Engineer: What is the target?

Analyst: It is leucine-rich repeat-containing protein 20 from a decapod crustacean, though the sequence may cover just one domain. The site is made of loops, with nonpolar and aromatic side chains in one part and an acidic stretch around a tryptophan in another.

Engineer: Here is the target sequence: MNHSDLSECQLCQVPDAVFHLMRNTPLTTCNLSANLLSKIPPKFALKFCLITELNVSHNKMSKLPEELVDCVELQRLDLSHNSYVNLPNVIFRLPKIKIIHANNNYIMDVEVEEVQRAKTLEDFDIRENPLTAKSHDGLSKVTNLRVTLTPREIEEWEDLTI

And this is the starting design, a 73-residue minibinder: MSKEAFQAILDDRRNTARTLKAAAAKSENPEIMGVIAKMQLYQLFKPIYKEYKDQLSEEQKQEYRETYAELMQ

Predicted starting complex, target first:
Amino acid sequence: MNHSDLSECQLCQVPDAVFHLMRNTPLTTCNLSANLLSKIPPKFALKFCLITELNVSHNKMSKLPEELVDCVELQRLDLSHNSYVNLPNVIFRLPKIKIIHANNNYIMDVEVEEVQRAKTLEDFDIRENPLTAKSHDGLSKVTNLRVTLTPREIEEWEDLTI
Amino acid sequence: MSKEAFQAILDDRRNTARTLKAAAAKSENPEIMGVIAKMQLYQLFKPIYKEYKDQLSEEQKQEYRETYAELMQ
């Protein structure tokens, strides 16, 4: 099992040297947490398509490349503690995804139908996001996987249709 | 509640929303600051309804919900 730990390195980007030094390394896990990343380049997914676990928590991420779908073995993705306003829908198209951590972002709207399309998904953590009453209510009714929400009472004045 | 008192509350919330949204638009990260502005508006609307709901007519309650929805876009 090939593991790369690049956490806590003050990285603003995935260094090009990583792609050269590891071009013949079949990485299975990659930890990029606690850096200053705003994006993952598309070539990351193409070069490291055998990863089963990717941790980009505690960065400044707001997007993911659509090419991430090429990580067909990816089972665990940690996007927590980033700058997401919207979930990147590519995460629900990962064919083997089991665990998504998206807690502690700025996500207001979540399409419950998109979450449920990830048929392999077992655990979805969306705690500590400013979810709309509609999104929170929809997610609270999901029963086919564990959805972790910050407890929230929907106030009488919060109309779920608007 | 009197129409004048209720309108003053709504006008205050509209003015606050305008100020928060303008500041967010001028910020270094308008998208995130826009979300933060909406969180702040939620916190402003929540206690007024709790404090005054027994004094609001059904028409005023509906106008309150519509105003909130408008300001949250």

How do they meet?

Analyst: All the structures here are computed, and every statement about binding comes from a prediction rather than a measurement. The binder's second helix lies across the target's Ser83, Val85, Tyr106, Met108 and Pro130, then continues to Glu155, Glu156 and Trp157. Its third helix also reaches Trp157.

Engineer: The first step is Lys53Glu, in the binder's second helix. What happens?

Analyst: Predicted binding is essentially unchanged. Lys53 only grazes the target's Glu156, and the glutamate puts a like charge near it. Contacts appear elsewhere, from the binder's Arg65, Tyr68 and Ala69 to the target's Ile162, Glu158 and Leu160 respectively, but bring no net benefit. The starting design stays.

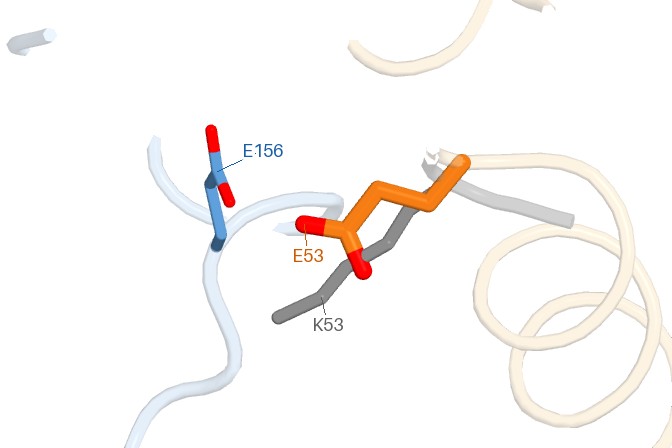
Lys53Glu is shown near the target's Glu156, with the old side chain gray, the new one orange and target residues blue. The close-ups each come from a single predicted structure, whose polar contacts are dashed; some don't hold up in repeat predictions, and the text doesn't count them.

Engineer: What about Tyr49Glu, one turn earlier?

Analyst: It reduces predicted binding. The binder's Tyr49 rests against the target's Glu156 and Trp157, whereas the variant cannot be placed reliably. Losing the ring and bringing a negative charge to an acidic loop could both contribute. Tyr49 is kept.

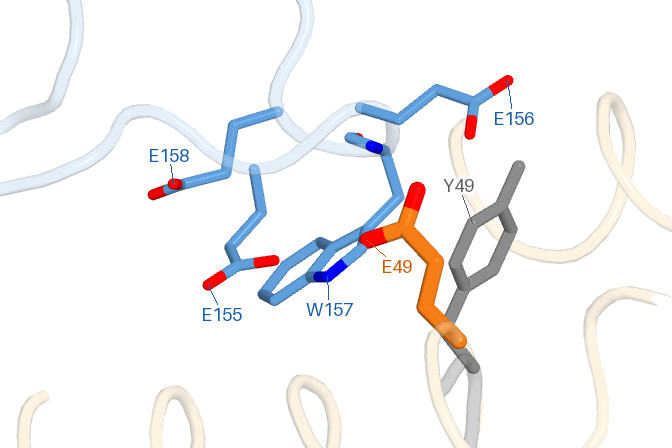
Tyr49Glu is overlaid on the earlier pose beside the target's Glu155, Glu156, Trp157 and Glu158.

Engineer: And Glu31Trp, near the beginning of that helix?

Analyst: Predicted binding is reduced. The binder's Glu31 touches the target's Val85, and with tryptophan the model finds no dependable arrangement for the complex. A large ring might seem a good partner for valine, but it may be too bulky here. The mutation is dropped.

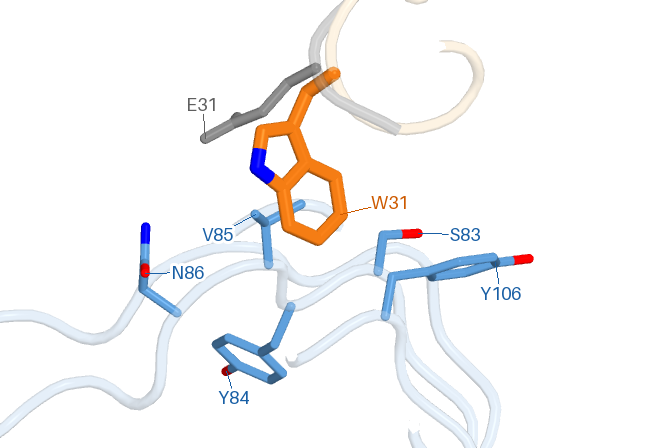
Glu31Trp is superimposed on the earlier pose, with the target's Ser83, Tyr84, Val85, Asn86 and Tyr106.

Engineer: How does Tyr42His, in the middle of the helix, fare?

Analyst: Predicted binding improves. The binder's Tyr42 lies against the target's Trp157; histidine keeps that contact and also touches Glu158. Meanwhile, the binder's Tyr68 gains contact with Glu158, including a hydrogen bond. A smaller, polar ring may let this acidic loop settle more comfortably. This becomes the best design so far.

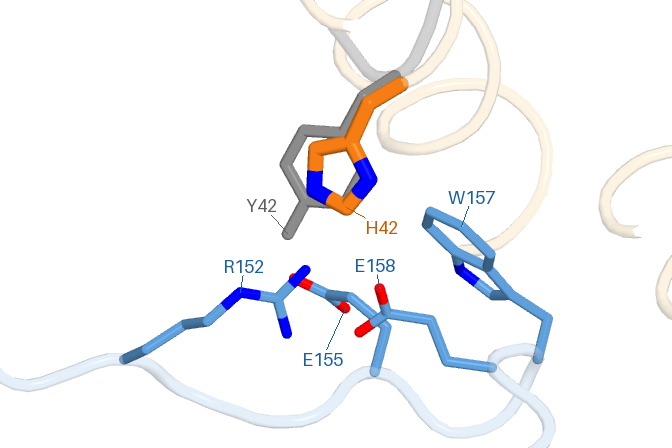
Tyr42His appears among the target's Arg152, Glu155, Trp157 and Glu158.

Engineer: With His42 in place, what does Arg65Thr do in the third helix?

Analyst: It improves predicted binding. The binder's Arg65 touches the target's Trp157, while threonine touches both Trp157 and Asp159. Giving up a positive charge near an acidic loop sounds costly, but the arginine shows no salt bridge there, and a short side chain may fit more neatly. The best design so far now carries Tyr42His + Arg65Thr.

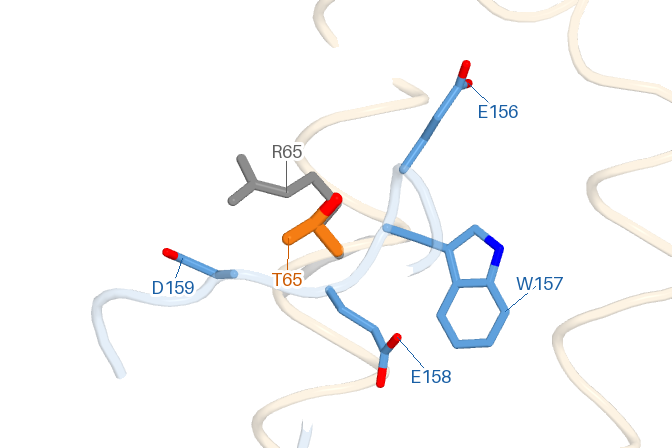
Arg65Thr is drawn with the target's Glu156, Trp157, Glu158 and Asp159.

Engineer: Next is Tyr49Phe, which removes only a hydroxyl.

Analyst: Predicted binding is reduced. In the best design so far, Tyr49 hydrogen-bonds to the target's Glu156. Phenylalanine still lies against Glu156 and Trp157 but cannot make that bond, and a new contact from the binder's Lys53 to Glu156 does not compensate. The hydroxyl appears to matter, so tyrosine stays.

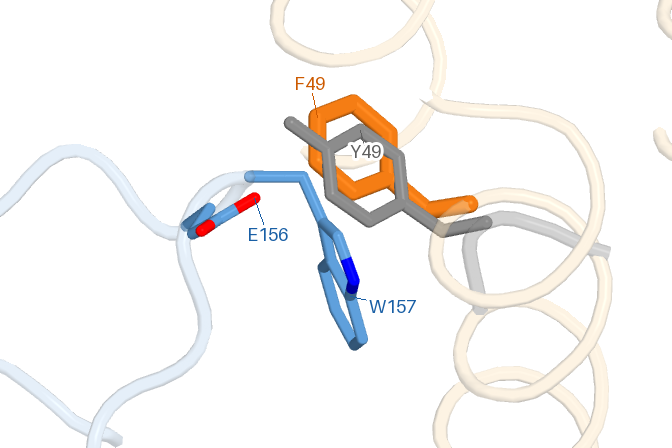
Tyr49Phe is shown next to the target's Glu156 and Trp157.

Engineer: What comes of the charge reversal Glu51Lys, in the second helix?

Analyst: It leaves predicted binding about the same. Neither side chain at binder position 51 makes lasting contact with the target, so the positive charge probably sits too far from the acidic loop to help. It is not carried forward.

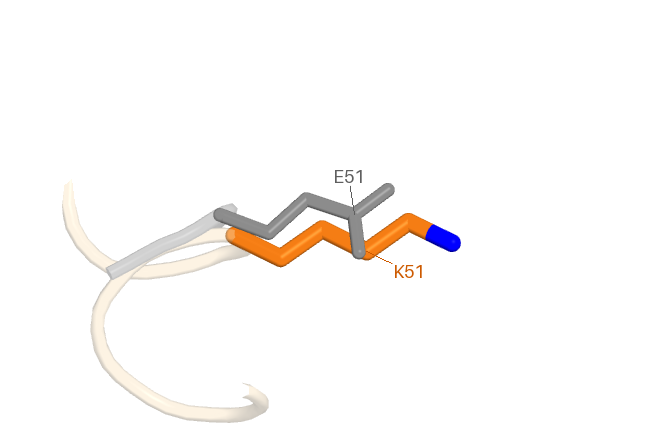
Glu51Lys is shown with no target residue near enough to draw.

Engineer: And Ile32Val, early in the same helix?

Analyst: There is no real change in predicted binding. Like the binder's isoleucine, valine nestles against the target's Ser83 and Tyr106. Both are branched and nonpolar, and the extra carbon seems dispensable. With nothing gained, Ile32 remains.

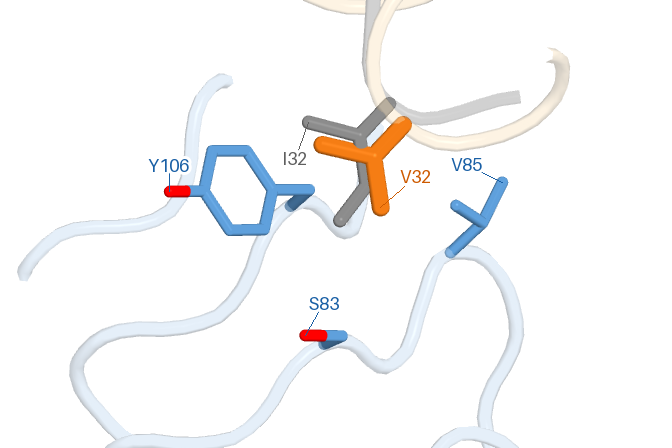
Ile32Val appears beside the target's Ser83, Val85 and Tyr106.

Engineer: How about Val35Ala, a turn further along?

Analyst: Predicted binding is greatly reduced. The binder's Val35 sits among the target's Val85, Tyr106, Met108 and Pro130, and the alanine variant has no trustworthy placement. A lone methyl group probably leaves this largely nonpolar hollow underfilled. Valine stays.

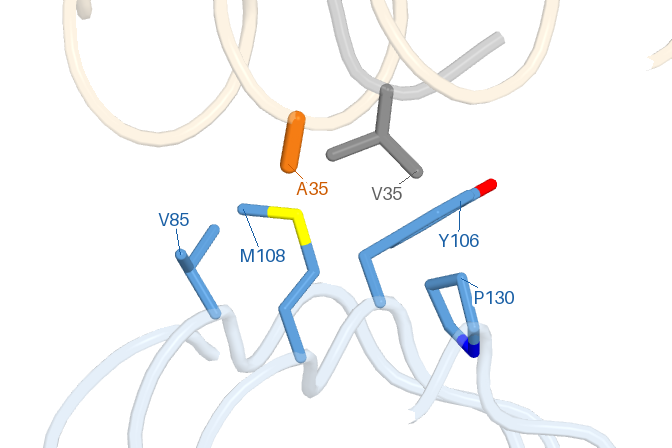
Val35Ala is shown amid the target's Val85, Tyr106, Met108 and Pro130.

Engineer: What does Phe45Tyr do, further down the second helix?

Analyst: That mutation reduces predicted binding. Either ring at binder position 45 meets the target's Trp157, so the contacts do not explain the loss. Perhaps the hydroxyl makes the side chain too long for its space. The best design so far keeps Phe45.

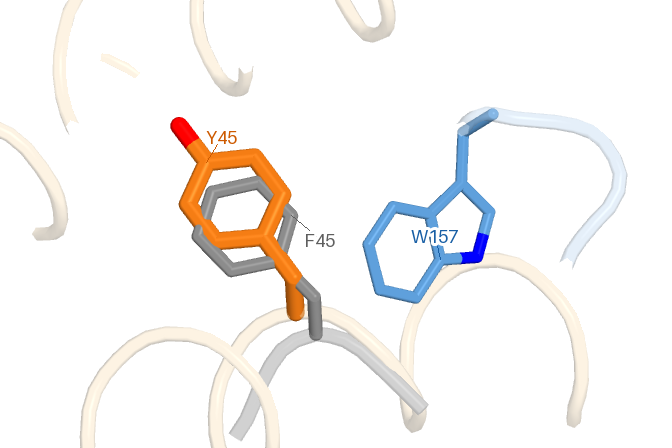
Phe45Tyr is drawn against the target's Trp157.

Engineer: Back at position 42, what about His42Val?

Analyst: Predicted binding falls sharply. The binder's His42 lies against the target's Trp157 in the best design so far, but with valine the docking becomes uncertain. Since both tyrosine and histidine support that contact, a flat ring may be needed, and a short, branched side chain cannot supply one. His42 is retained.

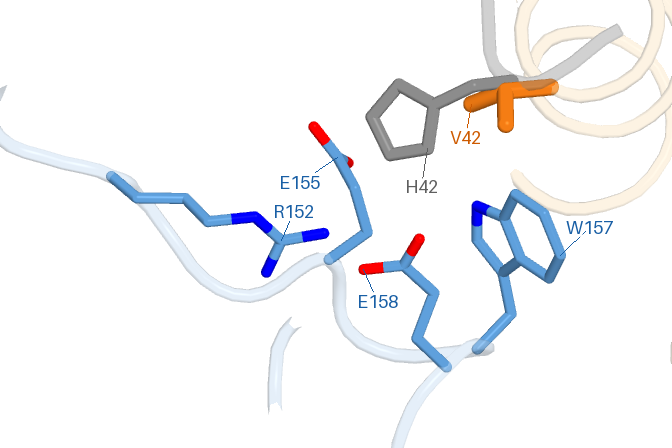
His42Val appears with the target's Arg152, Glu155, Trp157 and Glu158.

Engineer: And Tyr64Arg, in the third helix?

Analyst: Predicted binding is reduced. The binder's Tyr64 touches the target's Trp157 in the best design so far, while arginine finds no stable partner. The binder also loses the contacts of Phe45 with Trp157 and Lys46 with Glu155, plus the hydrogen bond from Tyr49 to Glu156. In exchange, its Glu31 meets Val85, and His42 touches and hydrogen-bonds to Glu158. This suggests that Tyr64 helps hold the surrounding arrangement together, and it stays.

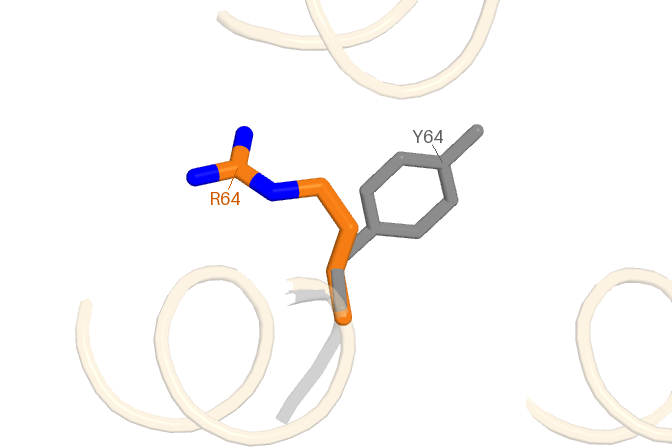
Tyr64Arg is shown with the old binder overlaid on the new pose and no target residue close enough to draw.

Engineer: What happens with Ile32Glu?

Analyst: There is a large reduction in predicted binding. The binder's Ile32 leans on the target's Ser83 and Tyr106, and the glutamate variant yields no convincing complex. Pressing a charge against the tyrosine ring, partly away from water, is probably costly. Isoleucine is kept.

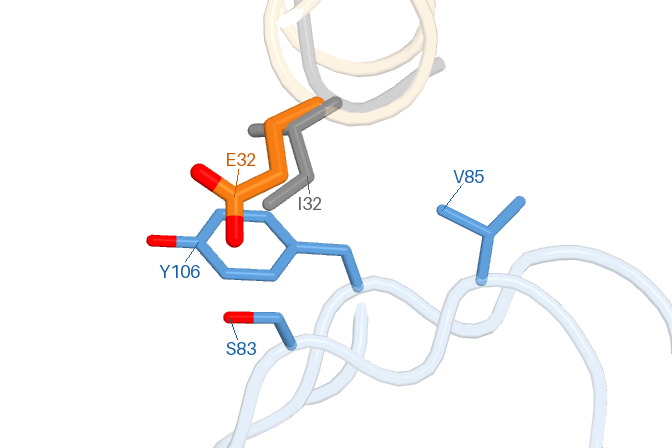
Ile32Glu is overlaid on the earlier pose near the target's Ser83, Val85 and Tyr106.

Engineer: How does Phe45Met compare?

Analyst: It strongly reduces predicted binding. The binder's Phe45 presents a rigid ring to the target's Trp157, and with methionine the model cannot settle on a placement. Methionine is nonpolar too, so shape seems to matter more than greasiness alone. The mutation is set aside.

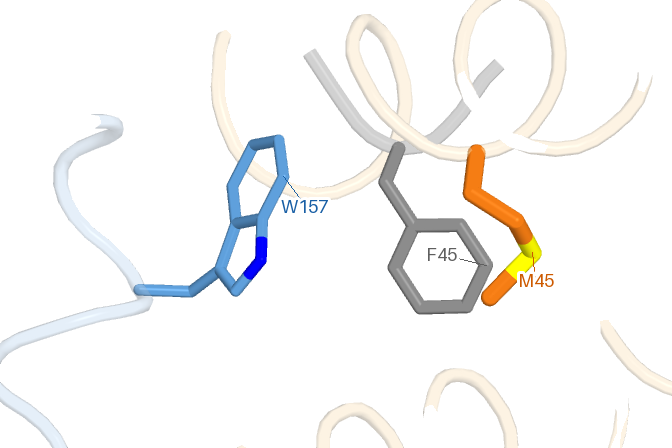
Phe45Met is shown beside the target's Trp157.

Engineer: And Ile32Thr?

Analyst: Predicted binding is greatly reduced. The variant has no reliable pose to compare with Ile32's fit against the target's Ser83 and Tyr106. Threonine is shaped much like the tolerated valine, with a hydroxyl replacing a methyl, which points to polarity as the problem. Ile32 stays.

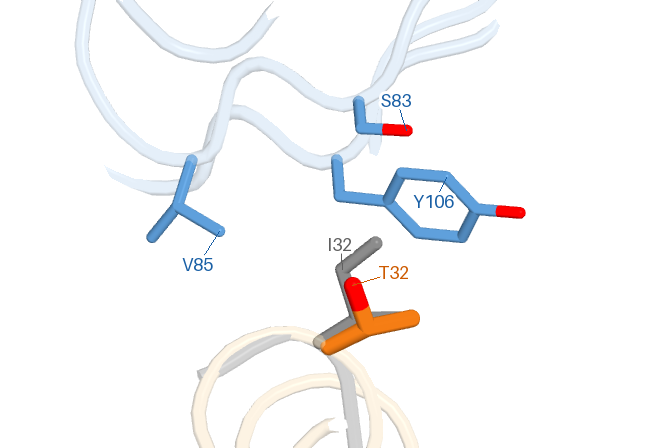
Ile32Thr is superimposed on the earlier pose, with the target's Ser83, Val85 and Tyr106.

Engineer: What about Phe45His?

Analyst: Predicted binding improves greatly. The binder's histidine touches the target's Trp157 just as phenylalanine does, so the contacts alone do not account for the gain. A compact, flat ring would fit the pattern, since tyrosine is longer and methionine has no ring. Its polarity may also suit the acidic surroundings. His45 is carried forward.

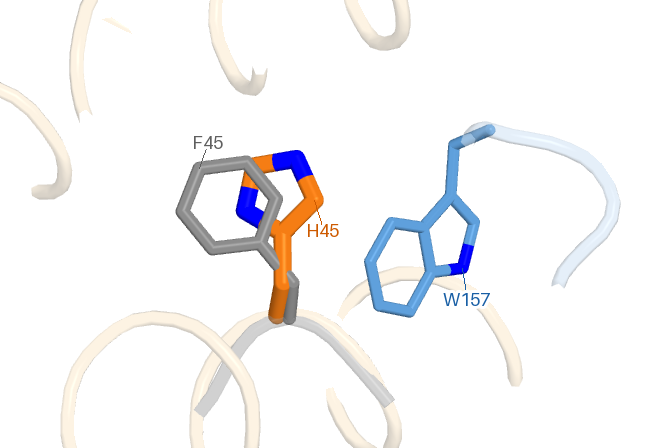
Phe45His is drawn next to the target's Trp157.

Engineer: Which design is best overall?

Analyst: It is Tyr42His + Arg65Thr + Phe45His, with a confidently modelled interface and greatly improved predicted binding over the start. Its sequence is: MSKEAFQAILDDRRNTARTLKAAAAKSENPEIMGVIAKMQLHQLHKPIYKEYKDQLSEEQKQEYTETYAELMQ

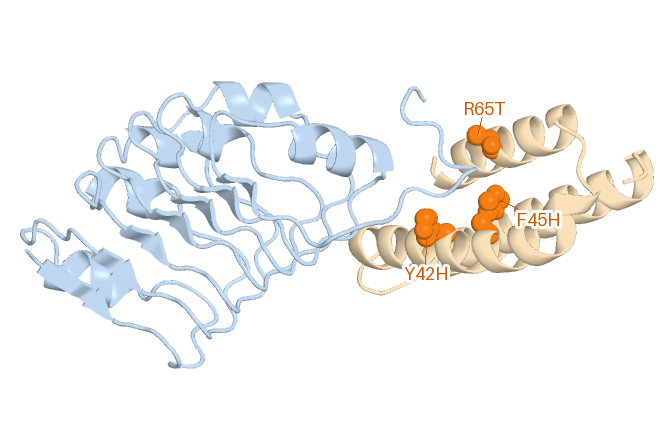
The whole final complex has the target in pale blue, the binder in pale orange and the side chains that differ from the start as orange spheres.

Engineer: So what does this target want from a binder?

Analyst: The predictions favor two anchoring regions. In one, binder position 32 takes a branched nonpolar side chain, isoleucine or valine, against the target's Ser83 and Tyr106. Val35 fills the hollow formed by the target's Val85, Tyr106, Met108 and Pro130, while the binder's Lys38 and Met39, neither varied here, meet Met108 and Pro130.

In the other, they favor surrounding the target's Trp157 with compact histidine rings at binder positions 42 and 45, tyrosines at 49 and 64, and a short threonine at 65. The neighboring acids take polar partners: the binder's Lys46 forms a salt bridge with Glu155, Tyr49 hydrogen-bonds to Glu156, and Tyr68 to Glu158, though positions 46 and 68 are likewise untested.

Charge reversals at binder positions 51 and 53 make little predicted difference. The predictions argue against tryptophan at 31, polar or charged side chains at 32, shrinking Val35, lengthening the ring at 45, removing Tyr49's hydroxyl, and giving up the rings at 42, 45, 49 or 64.